Q: The target is a DNA-binding MarR family transcriptional regulator from Pseudomonadaceae.

Target sequence: MPDLIKNALQLQAMEAFFYSYRAFTAKPDEMLEQRGLGRVHHRILFFIARNPGLSVSQLLGALGVTKQALNVPLRQLLERELISSEACDNDKRKRLLALTAEGGKLEKALRLEQGRLLQLAFDEAGEDAVRGWLAVNQAIAWSQDED

Starting minibinder sequence: GEQERKNAALLRLYRRMKREFAREMRRLLARGDLTPKELKAELRKAKKKMTEKIVDAQLKNLDASAKTQLQANMIVLEMQKQFNAAYREAKARE

Backbone model:
């Protein structure tokens, strides 16, 4: 009986996460599609915004993708002048990435759209729910290597 | 101003939490009296205690500047890496 209740709760949480994530990405996906861009481009912009001067190698590690999977999206962002690439002063083989003014504007617009949805949900759910949401997500993030 | 002092105090809190957590990870890994199973349980207890402190700090400092919040989140990421490394070491001892 306890295992059946635990399993049912887990399935409910999985469905809630699926539908909330679908809602969370709907407007950003639309904004990106209008510019011929997709979720991989959004992830690149996000990581560069959080870590100015990020190397291509560090970006690969953060995204967990191969260089081949990154080549086309990265080139598209460079050609559209949403990011810039400069040689590192101490190692000219290393390329350092930054957002351009236009890339920063796009990343901010995407972040603000997701922020608006989060704030609406937080206001409706209340402080205890937000604390629980942060605690659960923190536990998941820290537990990847646990058995 | 007042806000800059609050932001600086918050970062000092996170840096202190990181140092304390790093010390606790090292202390637990250095105990010779624990089986690997017991060590993993102690690491999980330390993680739970610290993540509760982090969530509490986050909720108490919602007015922190965006820059300060980014810096704090980077510190939390470093602490997460410290835990993962310690937990992998405990698993390796099995």
């Amino acid at each position: 009986m306890p295992d059946l209740i635990k399993n049912a709760l887990q399935l409910q949480a999985m469905e809630a996460f699926f539908y909330s994530y679908r809602a969370f990405t709907a407007k950003p996906d639309e904004m990106l599609e209008q510019r011929g861009l997709g979720r991989v481009h959004h992830r690149i912009l996000f990581f560069i915004a959080r870590n100015p001067g990020l190397s291509v190698s560090q970006l690969l590690g953060a995204l967990g993708v191969t260089k081949q999977a990154l080549n086309v999206p990265l080139r598209q962002l460079l050609e559209r002048e949403l990011i810039s690439s400069e040689a590192c002063d101490n190692d000219k083989r290393k390329r350092l990435l930054a957002l351009t003014a236009e890339g920063g504007k796009l990343e901010k617009a995407l972040r603000l759209e997701q922020g608006r949805l989060l704030q609406l949900a937080f206001d409706e759910a209340g402080e205890d729910a937000v604390r629980g949401w942060l605690a659960v997500n923190q536990a998941i993030a820290w537990s990847q290597d646990e058995d | 101003g007042e806000q800059e002092r609050k932001n600086a105090a918050l970062l000092r809190l996170y840096r202190r939490m990181k140092r304390e957590f790093a010390r606790e990870m090292r202390r637990l890994l250095a105990r010779g009296d624990l089986t690997p199973k017991e060590l993993k349980a102690e690491l999980r207890k330390a993680k739970k205690k610290m993540t509760e402190k982090i969530v509490d700090a986050q909720l108490k400092n919602l007015d922190a500047s965006a820059k300060t919040q980014l810096q704090a989140n980077m510190i939390v990421l470093e602490m997460q890496k410290q835990f993962n490394a310690a937990y992998r070491e405990a698993k390796a001892r099995e």

A: All the structures and outcomes discussed here are computed predictions, with no experimental test behind them.

Q: What's the verdict on Met79Tyr in the binder?

A: Unfavourable, with weaker predicted binding. Met79, in the binder's third helix, rests against the target's Trp142. With tyrosine there, the model cannot place the binder reliably, so a rigid ring may fit less well than flexible methionine. The starting sequence remains the parent, the best design so far on which replacements are made.

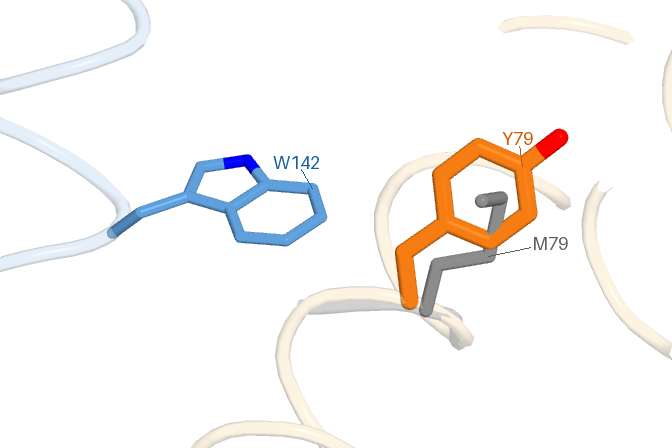
Met79Tyr beside target Trp142, overlaid on the parent's pose, with the old side chain gray, the new one orange and the target residue blue. Dashes in these pictures mark polar contacts in a single prediction; a bond that most other predictions lack is treated as absent in the text.

Q: Is the design with Leu70Phe a worse binder than the parent?

A: No, it is predicted to bind better. Leu70, also in helix 3, touches only the target's Arg50. Phenylalanine keeps that contact and reaches target Phe47, Asn51 and Leu54, suggesting that this patch has room for a broader hydrophobic side chain. Leu70Phe is carried forward.

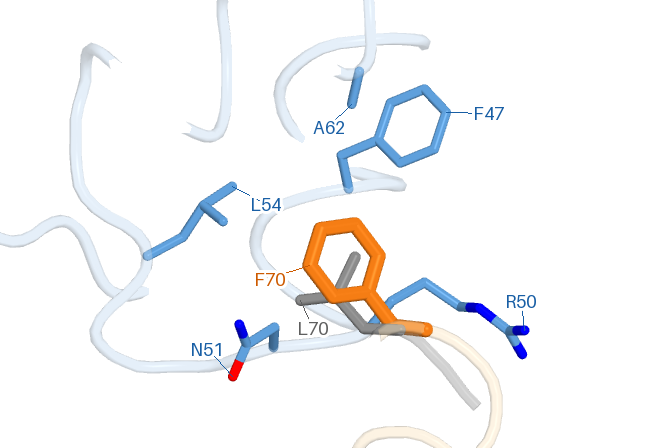
Leu70Phe among target Phe47, Arg50, Asn51, Leu54 and Ala62, with the two binders overlaid.

Q: Tell me whether Lys40Ile + Leu59Phe leaves binding better or worse than the parent's.

A: Worse, by prediction. Both sit in helix 2. Lys40 forms a salt bridge with target Asp147, whereas isoleucine finds no lasting partner. Phe59 keeps leucine's contacts with target Arg131 and Leu134 and adds Glu127 and Val130. Some contacts appear elsewhere, but the binder's Arg88 loses its salt bridge to target Asp145. The wider packing apparently does not repay the losses, though neither replacement can be blamed alone. The parent stays.

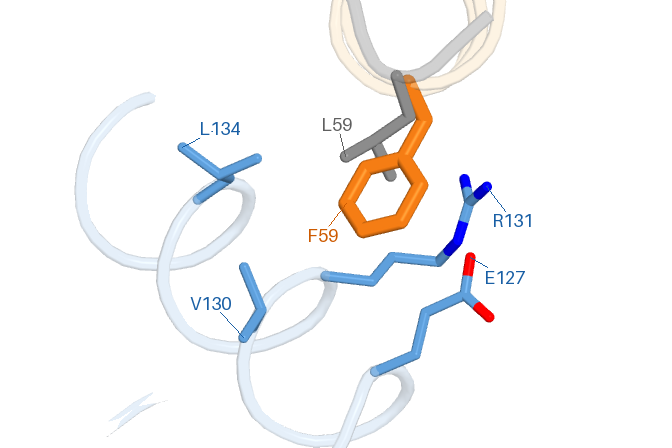
Leu59Phe with target Glu127, Val130, Arg131 and Leu134.

Q: Suppose Lys40His were introduced on its own. What would happen to binding?

A: It is expected to weaken. Histidine is shorter than lysine and mostly uncharged at neutral pH, and the bridge to target Asp147 disappears. So does the hydrogen bond from binder Lys91 to the backbone of target Asp145. The target's acidic tail seems to prefer a long, positive side chain here, and Lys40 is retained.

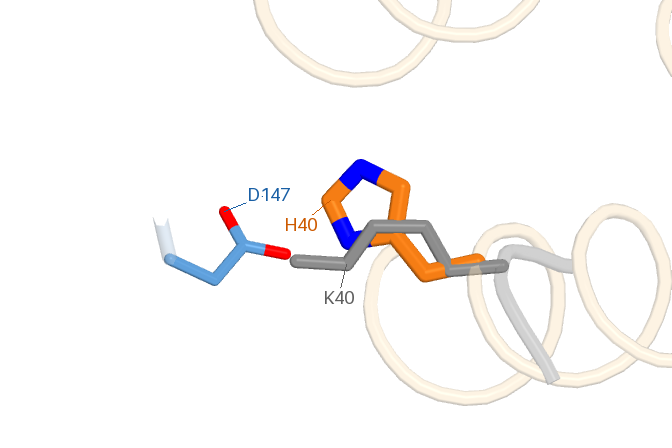
Lys40His with target Asp147.

Q: What's the verdict on Tyr87Met?

A: Strongly unfavourable, with much weaker predicted binding. Tyr87, in helix 3, lies against target Asp145 and Glu146 and hydrogen-bonds to Asp147. Methionine has neither the ring nor the hydroxyl, which may be why this design has no dependable modelled complex. The parent keeps its tyrosine.

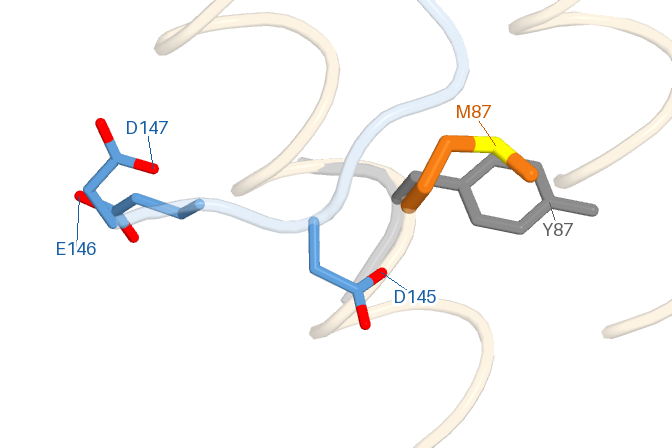
Tyr87Met with target Asp145, Glu146 and Asp147.

Q: Does Met79Arg make a worse binder than the parent?

A: Yes, it is predicted to bind far worse. The methionine against target Trp142 gives way to a long, charged side chain, and the binder's placement becomes uncertain. Together with the tyrosine result, this suggests a snug site suited to a moderately sized nonpolar residue. Met79 stays.

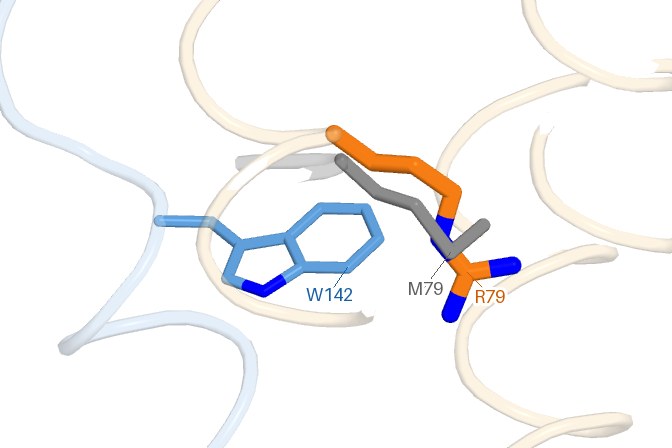
Met79Arg with target Trp142.

Q: Tell me whether Phe21Leu + Thr51Ile binds the target better or worse than the parent.

A: Far better, in the model. Leu21, in helix 1, touches target Trp142 as phenylalanine does. In helix 2, Ile51 keeps threonine's contacts with target Gln138 and Trp142 and adds Ala139, while nearby binder Val55 gains target Ala135. Isoleucine is branched like threonine but larger and wholly nonpolar, which plausibly suits this surface. The two replacements arrive together, so the credit cannot be divided. Both are carried forward.

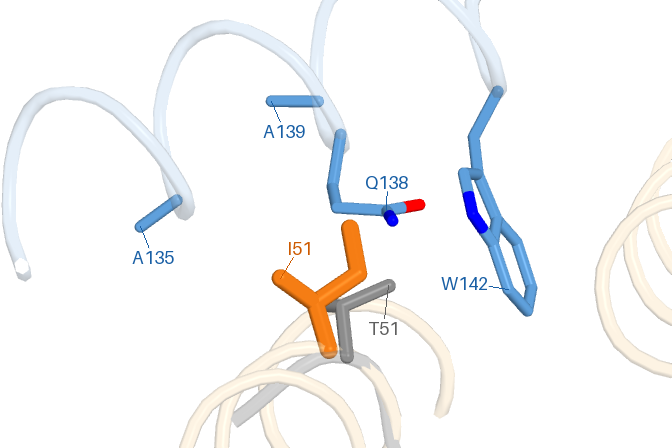
Thr51Ile with target Ala135, Gln138, Ala139 and Trp142.

Q: Suppose the binder received Gln58Arg + Phe70Arg. What would happen?

A: Predicted binding would fall sharply. The binder's Gln58, in helix 2, only grazes target Leu134 and Gln138, and arginine there gains a hydrogen bond to Gln138. However, Arg70 trades the ring's packing on target Phe47, Arg50, Asn51 and Ala62 for a hydrogen bond to the Arg50 backbone. Binder Lys40 and Arg44 also lose their bridges to target Asp147. The new hydrogen bonds seem poor compensation, and the pair is dropped.

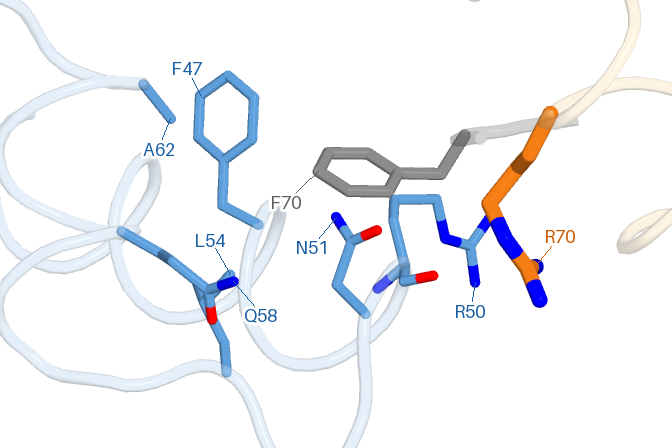
Phe70Arg with the target's Phe47, Arg50, Asn51, Leu54, Gln58 and Ala62.

Q: What's the verdict on Gln80Phe?

A: Very unfavourable: computed binding is much weaker. Either side chain at this helix 3 position contacts target Ala141 and Trp142, although binder Val76 loses touch with Trp142. The contacts hardly explain so large a drop. Crowding by the bulky ring is one possibility. The parent is unchanged.

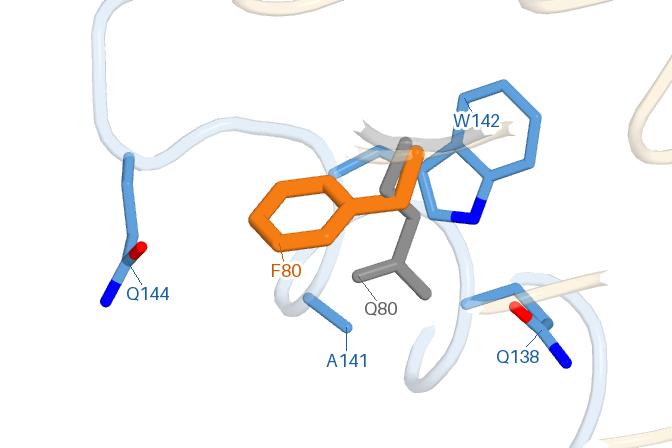
Gln80Phe with target Gln138, Ala141, Trp142 and Gln144.

Q: Is the binder worse than the parent after Arg44Lys + Lys91Asn?

A: Yes, it is modelled as binding worse. Arg44, in helix 2, forms salt bridges with target Glu146 and Asp147, while lysine merely rests against Glu146 despite having the same charge. In helix 3, the shorter Asn91 loses lysine's hydrogen bond to the backbone of target Asp145. Either change could loosen the hold on the tail, and neither is kept.

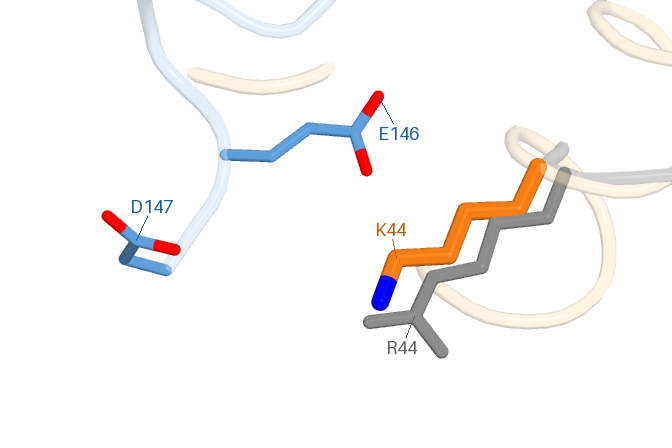
Arg44Lys with target Glu146 and Asp147.

Q: Tell me whether Ala66Gly + Gln71Glu leaves binding better or worse.

A: Neither; predicted binding is about equal. Both positions are in helix 3. Residue 66 just brushes target Arg50 before and after, and residue 71 has no consistent partner in either form. Binder Gln69 gains a hydrogen bond to target Arg50, while binder Val76 slips off target Trp142. These positions appear peripheral, and the parent stays.

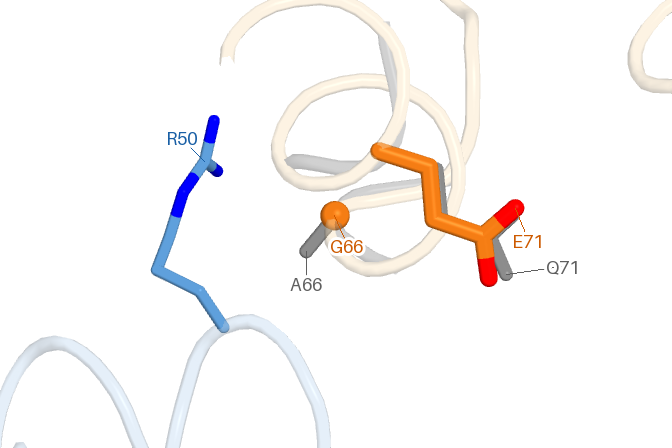
Ala66Gly + Gln71Glu with target Arg50.

Q: Suppose Arg44Gln + Ile51Phe were introduced. What would happen to binding?

A: It would be expected to weaken greatly. The model finds no trustworthy arrangement, so only the parent's contacts offer clues. Neutral glutamine cannot reproduce Arg44's salt bridges to target Glu146 and Asp147, and phenylalanine may be too large for Ile51's place against target Gln138, Ala139 and Trp142. Their effects cannot be separated, and both are left behind.

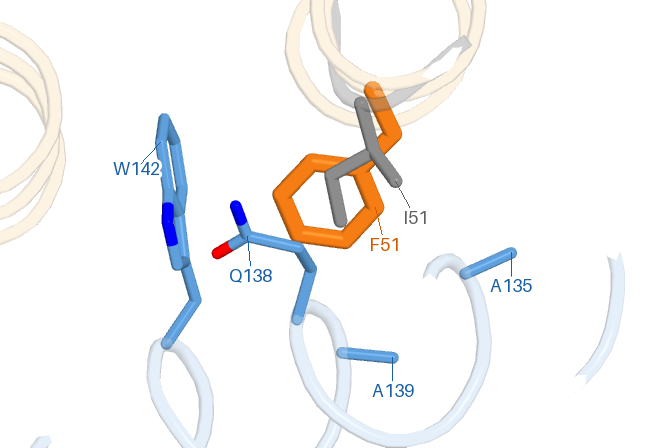
Ile51Phe with target Ala135, Gln138, Ala139 and Trp142.

Q: What's the verdict on Phe83Tyr?

A: Favourable: predicted binding improves. This helix 3 ring still lies against target Trp142 and Glu146, and its new hydroxyl hydrogen-bonds to Glu146. Binder Met50 also gains contact with Trp142. Binder Arg44 gives up its salt bridges and simply leans on Glu146, so there is some trade. The benefit plausibly comes from adding a polar bond while preserving aromatic packing. Phe83Tyr joins the parent.

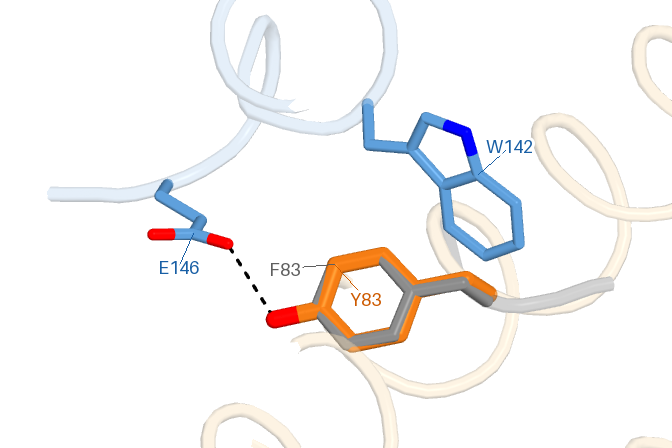
Phe83Tyr with target Trp142 and Glu146.

Q: Is the design with Tyr87Lys a worse binder than this parent?

A: Yes, far worse by prediction. Tyrosine's packing on target Asp145 and Glu146 and its hydrogen bond to Asp147 give way to glancing contacts with Ser143, Gln144 and Glu146. Binder Lys40 and Lys47 lose their salt bridges to the tail as well. Even beside acidic residues, a positive charge seems no substitute for this ring. Tyr87 stays.

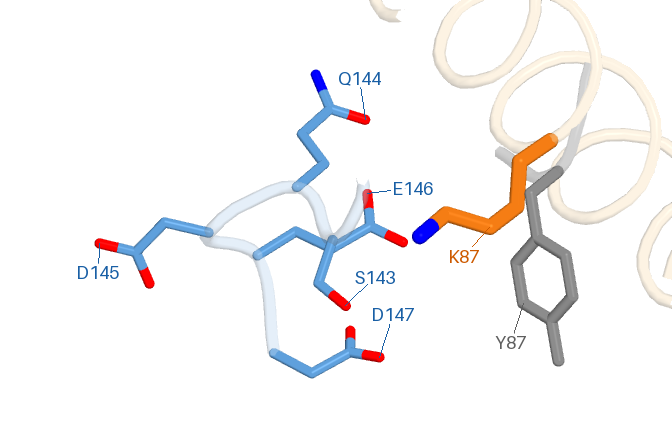
Tyr87Lys with target Ser143, Gln144, Asp145, Glu146 and Asp147.

Q: Tell me whether Leu21Asn + Lys47Tyr does better or worse than the parent.

A: Much worse, according to the model, which cannot settle on a bound structure. In the parent, both residues touch target Trp142, and Lys47, in helix 2, also hydrogen-bonds to target Ser143 and pairs with Glu146. Asparagine puts a polar group in a nonpolar contact, while tyrosine removes the charge and adds bulk. Either or both could be responsible, and neither is adopted.

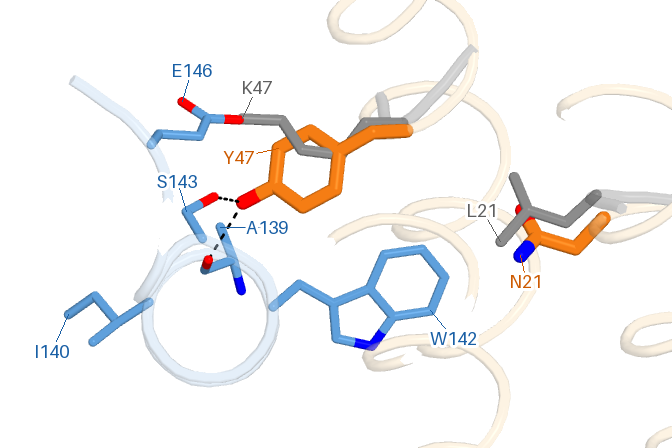
Leu21Asn + Lys47Tyr with target Ala139, Ile140, Trp142, Ser143 and Glu146.

Q: Suppose Lys67Gln were made. How would binding respond?

A: Little change is predicted. Lys67, in helix 3, touches target Asn51 and makes a backbone-to-backbone hydrogen bond with target Arg50. Glutamine still touches Asn51 and hydrogen-bonds to that residue instead. It looks like an even exchange, so the parent keeps lysine.

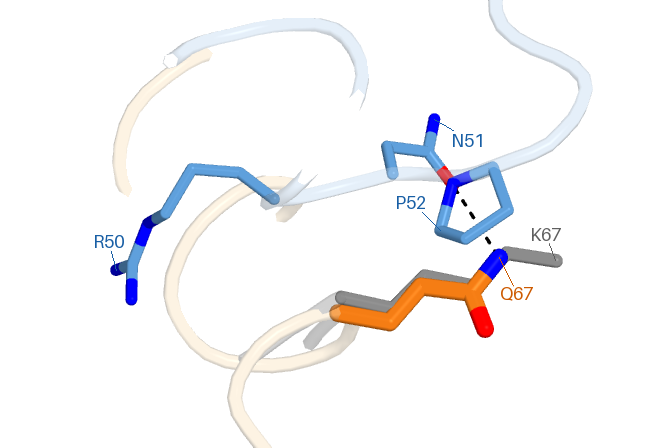
Lys67Gln with target Arg50, Asn51 and Pro52.

Q: What's the verdict on Tyr87Met in the current parent?

A: Strongly unfavourable again, with much weaker predicted binding. This time the contacts can be read: methionine touches target Glu146 but loses the packing on Asp145 and the hydrogen bond to Asp147. Binder Lys91 also lets go of the Asp145 backbone. This supports the idea that tyrosine helps position the tail for neighbouring residues, and it is retained.

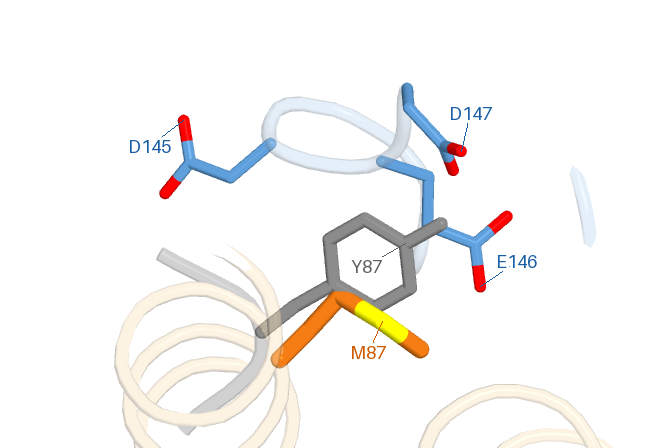
Tyr87Met alongside target Asp145, Glu146 and Asp147.

Q: Does Gln80Ile leave the binder worse than the parent?

A: No, it is predicted to bind about the same. Isoleucine contacts target Ala141 and Trp142 just as glutamine does, though binder Tyr87 and Arg88 lose their packing on target Asp145. Position 80 therefore seems not to need a polar group, and phenylalanine's problem is more likely size or shape. Gln80 stays.

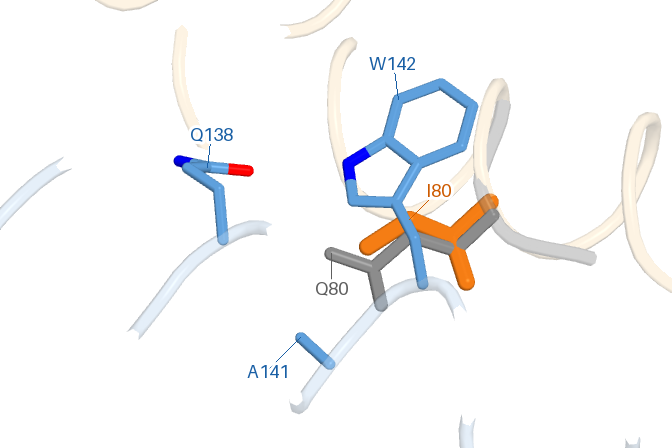
Gln80Ile with target Gln138, Ala141 and Trp142.

Q: Which design is best overall?

A: The one carrying Phe21Leu + Thr51Ile + Leu70Phe + Phe83Tyr. It is predicted to bind far better than the start, with a confidently modelled interface.

Its sequence: GEQERKNAALLRLYRRMKRELAREMRRLLARGDLTPKELKAELRKAKKKMIEKIVDAQLKNLDASAKTQFQANMIVLEMQKQYNAAYREAKARE

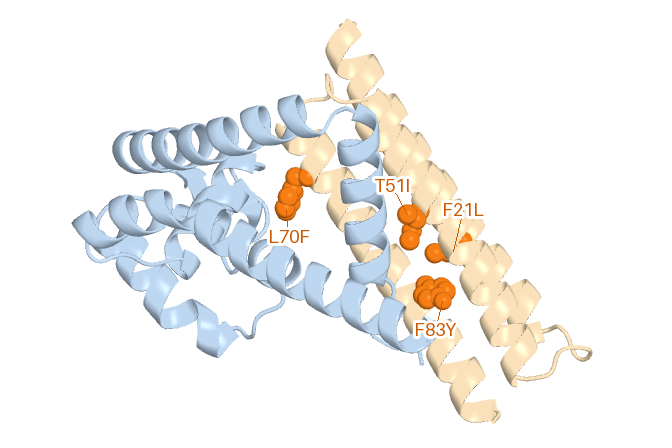
The whole final complex, with the target pale blue, the binder pale orange and the side chains that differ from the start as orange spheres.

Q: What does this target want from a binder?

A: The predictions favour a close, largely nonpolar fit around target Trp142, lined by binder residues including Leu21, Met50, Ile51, Ile54, Met79 and Tyr83. Leu21 and Ile51 are supported as a pair, and Tyr83 adds a hydrogen bond to target Glu146. At the separate patch around target Phe47 and Arg50, they favour phenylalanine at binder position 70.

Along the target's acidic tail, Asp145 to Asp147, they favour tyrosine at binder position 87 and lysine at 40. The binder's Arg44, Lys47 and Lys91 also look worth keeping, though that evidence comes from paired replacements. Binder positions 66, 67 and 71 appear more forgiving.

The predictions argue against tyrosine or arginine at binder position 79, phenylalanine at 80, where glutamine or isoleucine fits, and exchanging an interface ring for a flexible or charged side chain as at 87, even when the charge looks complementary.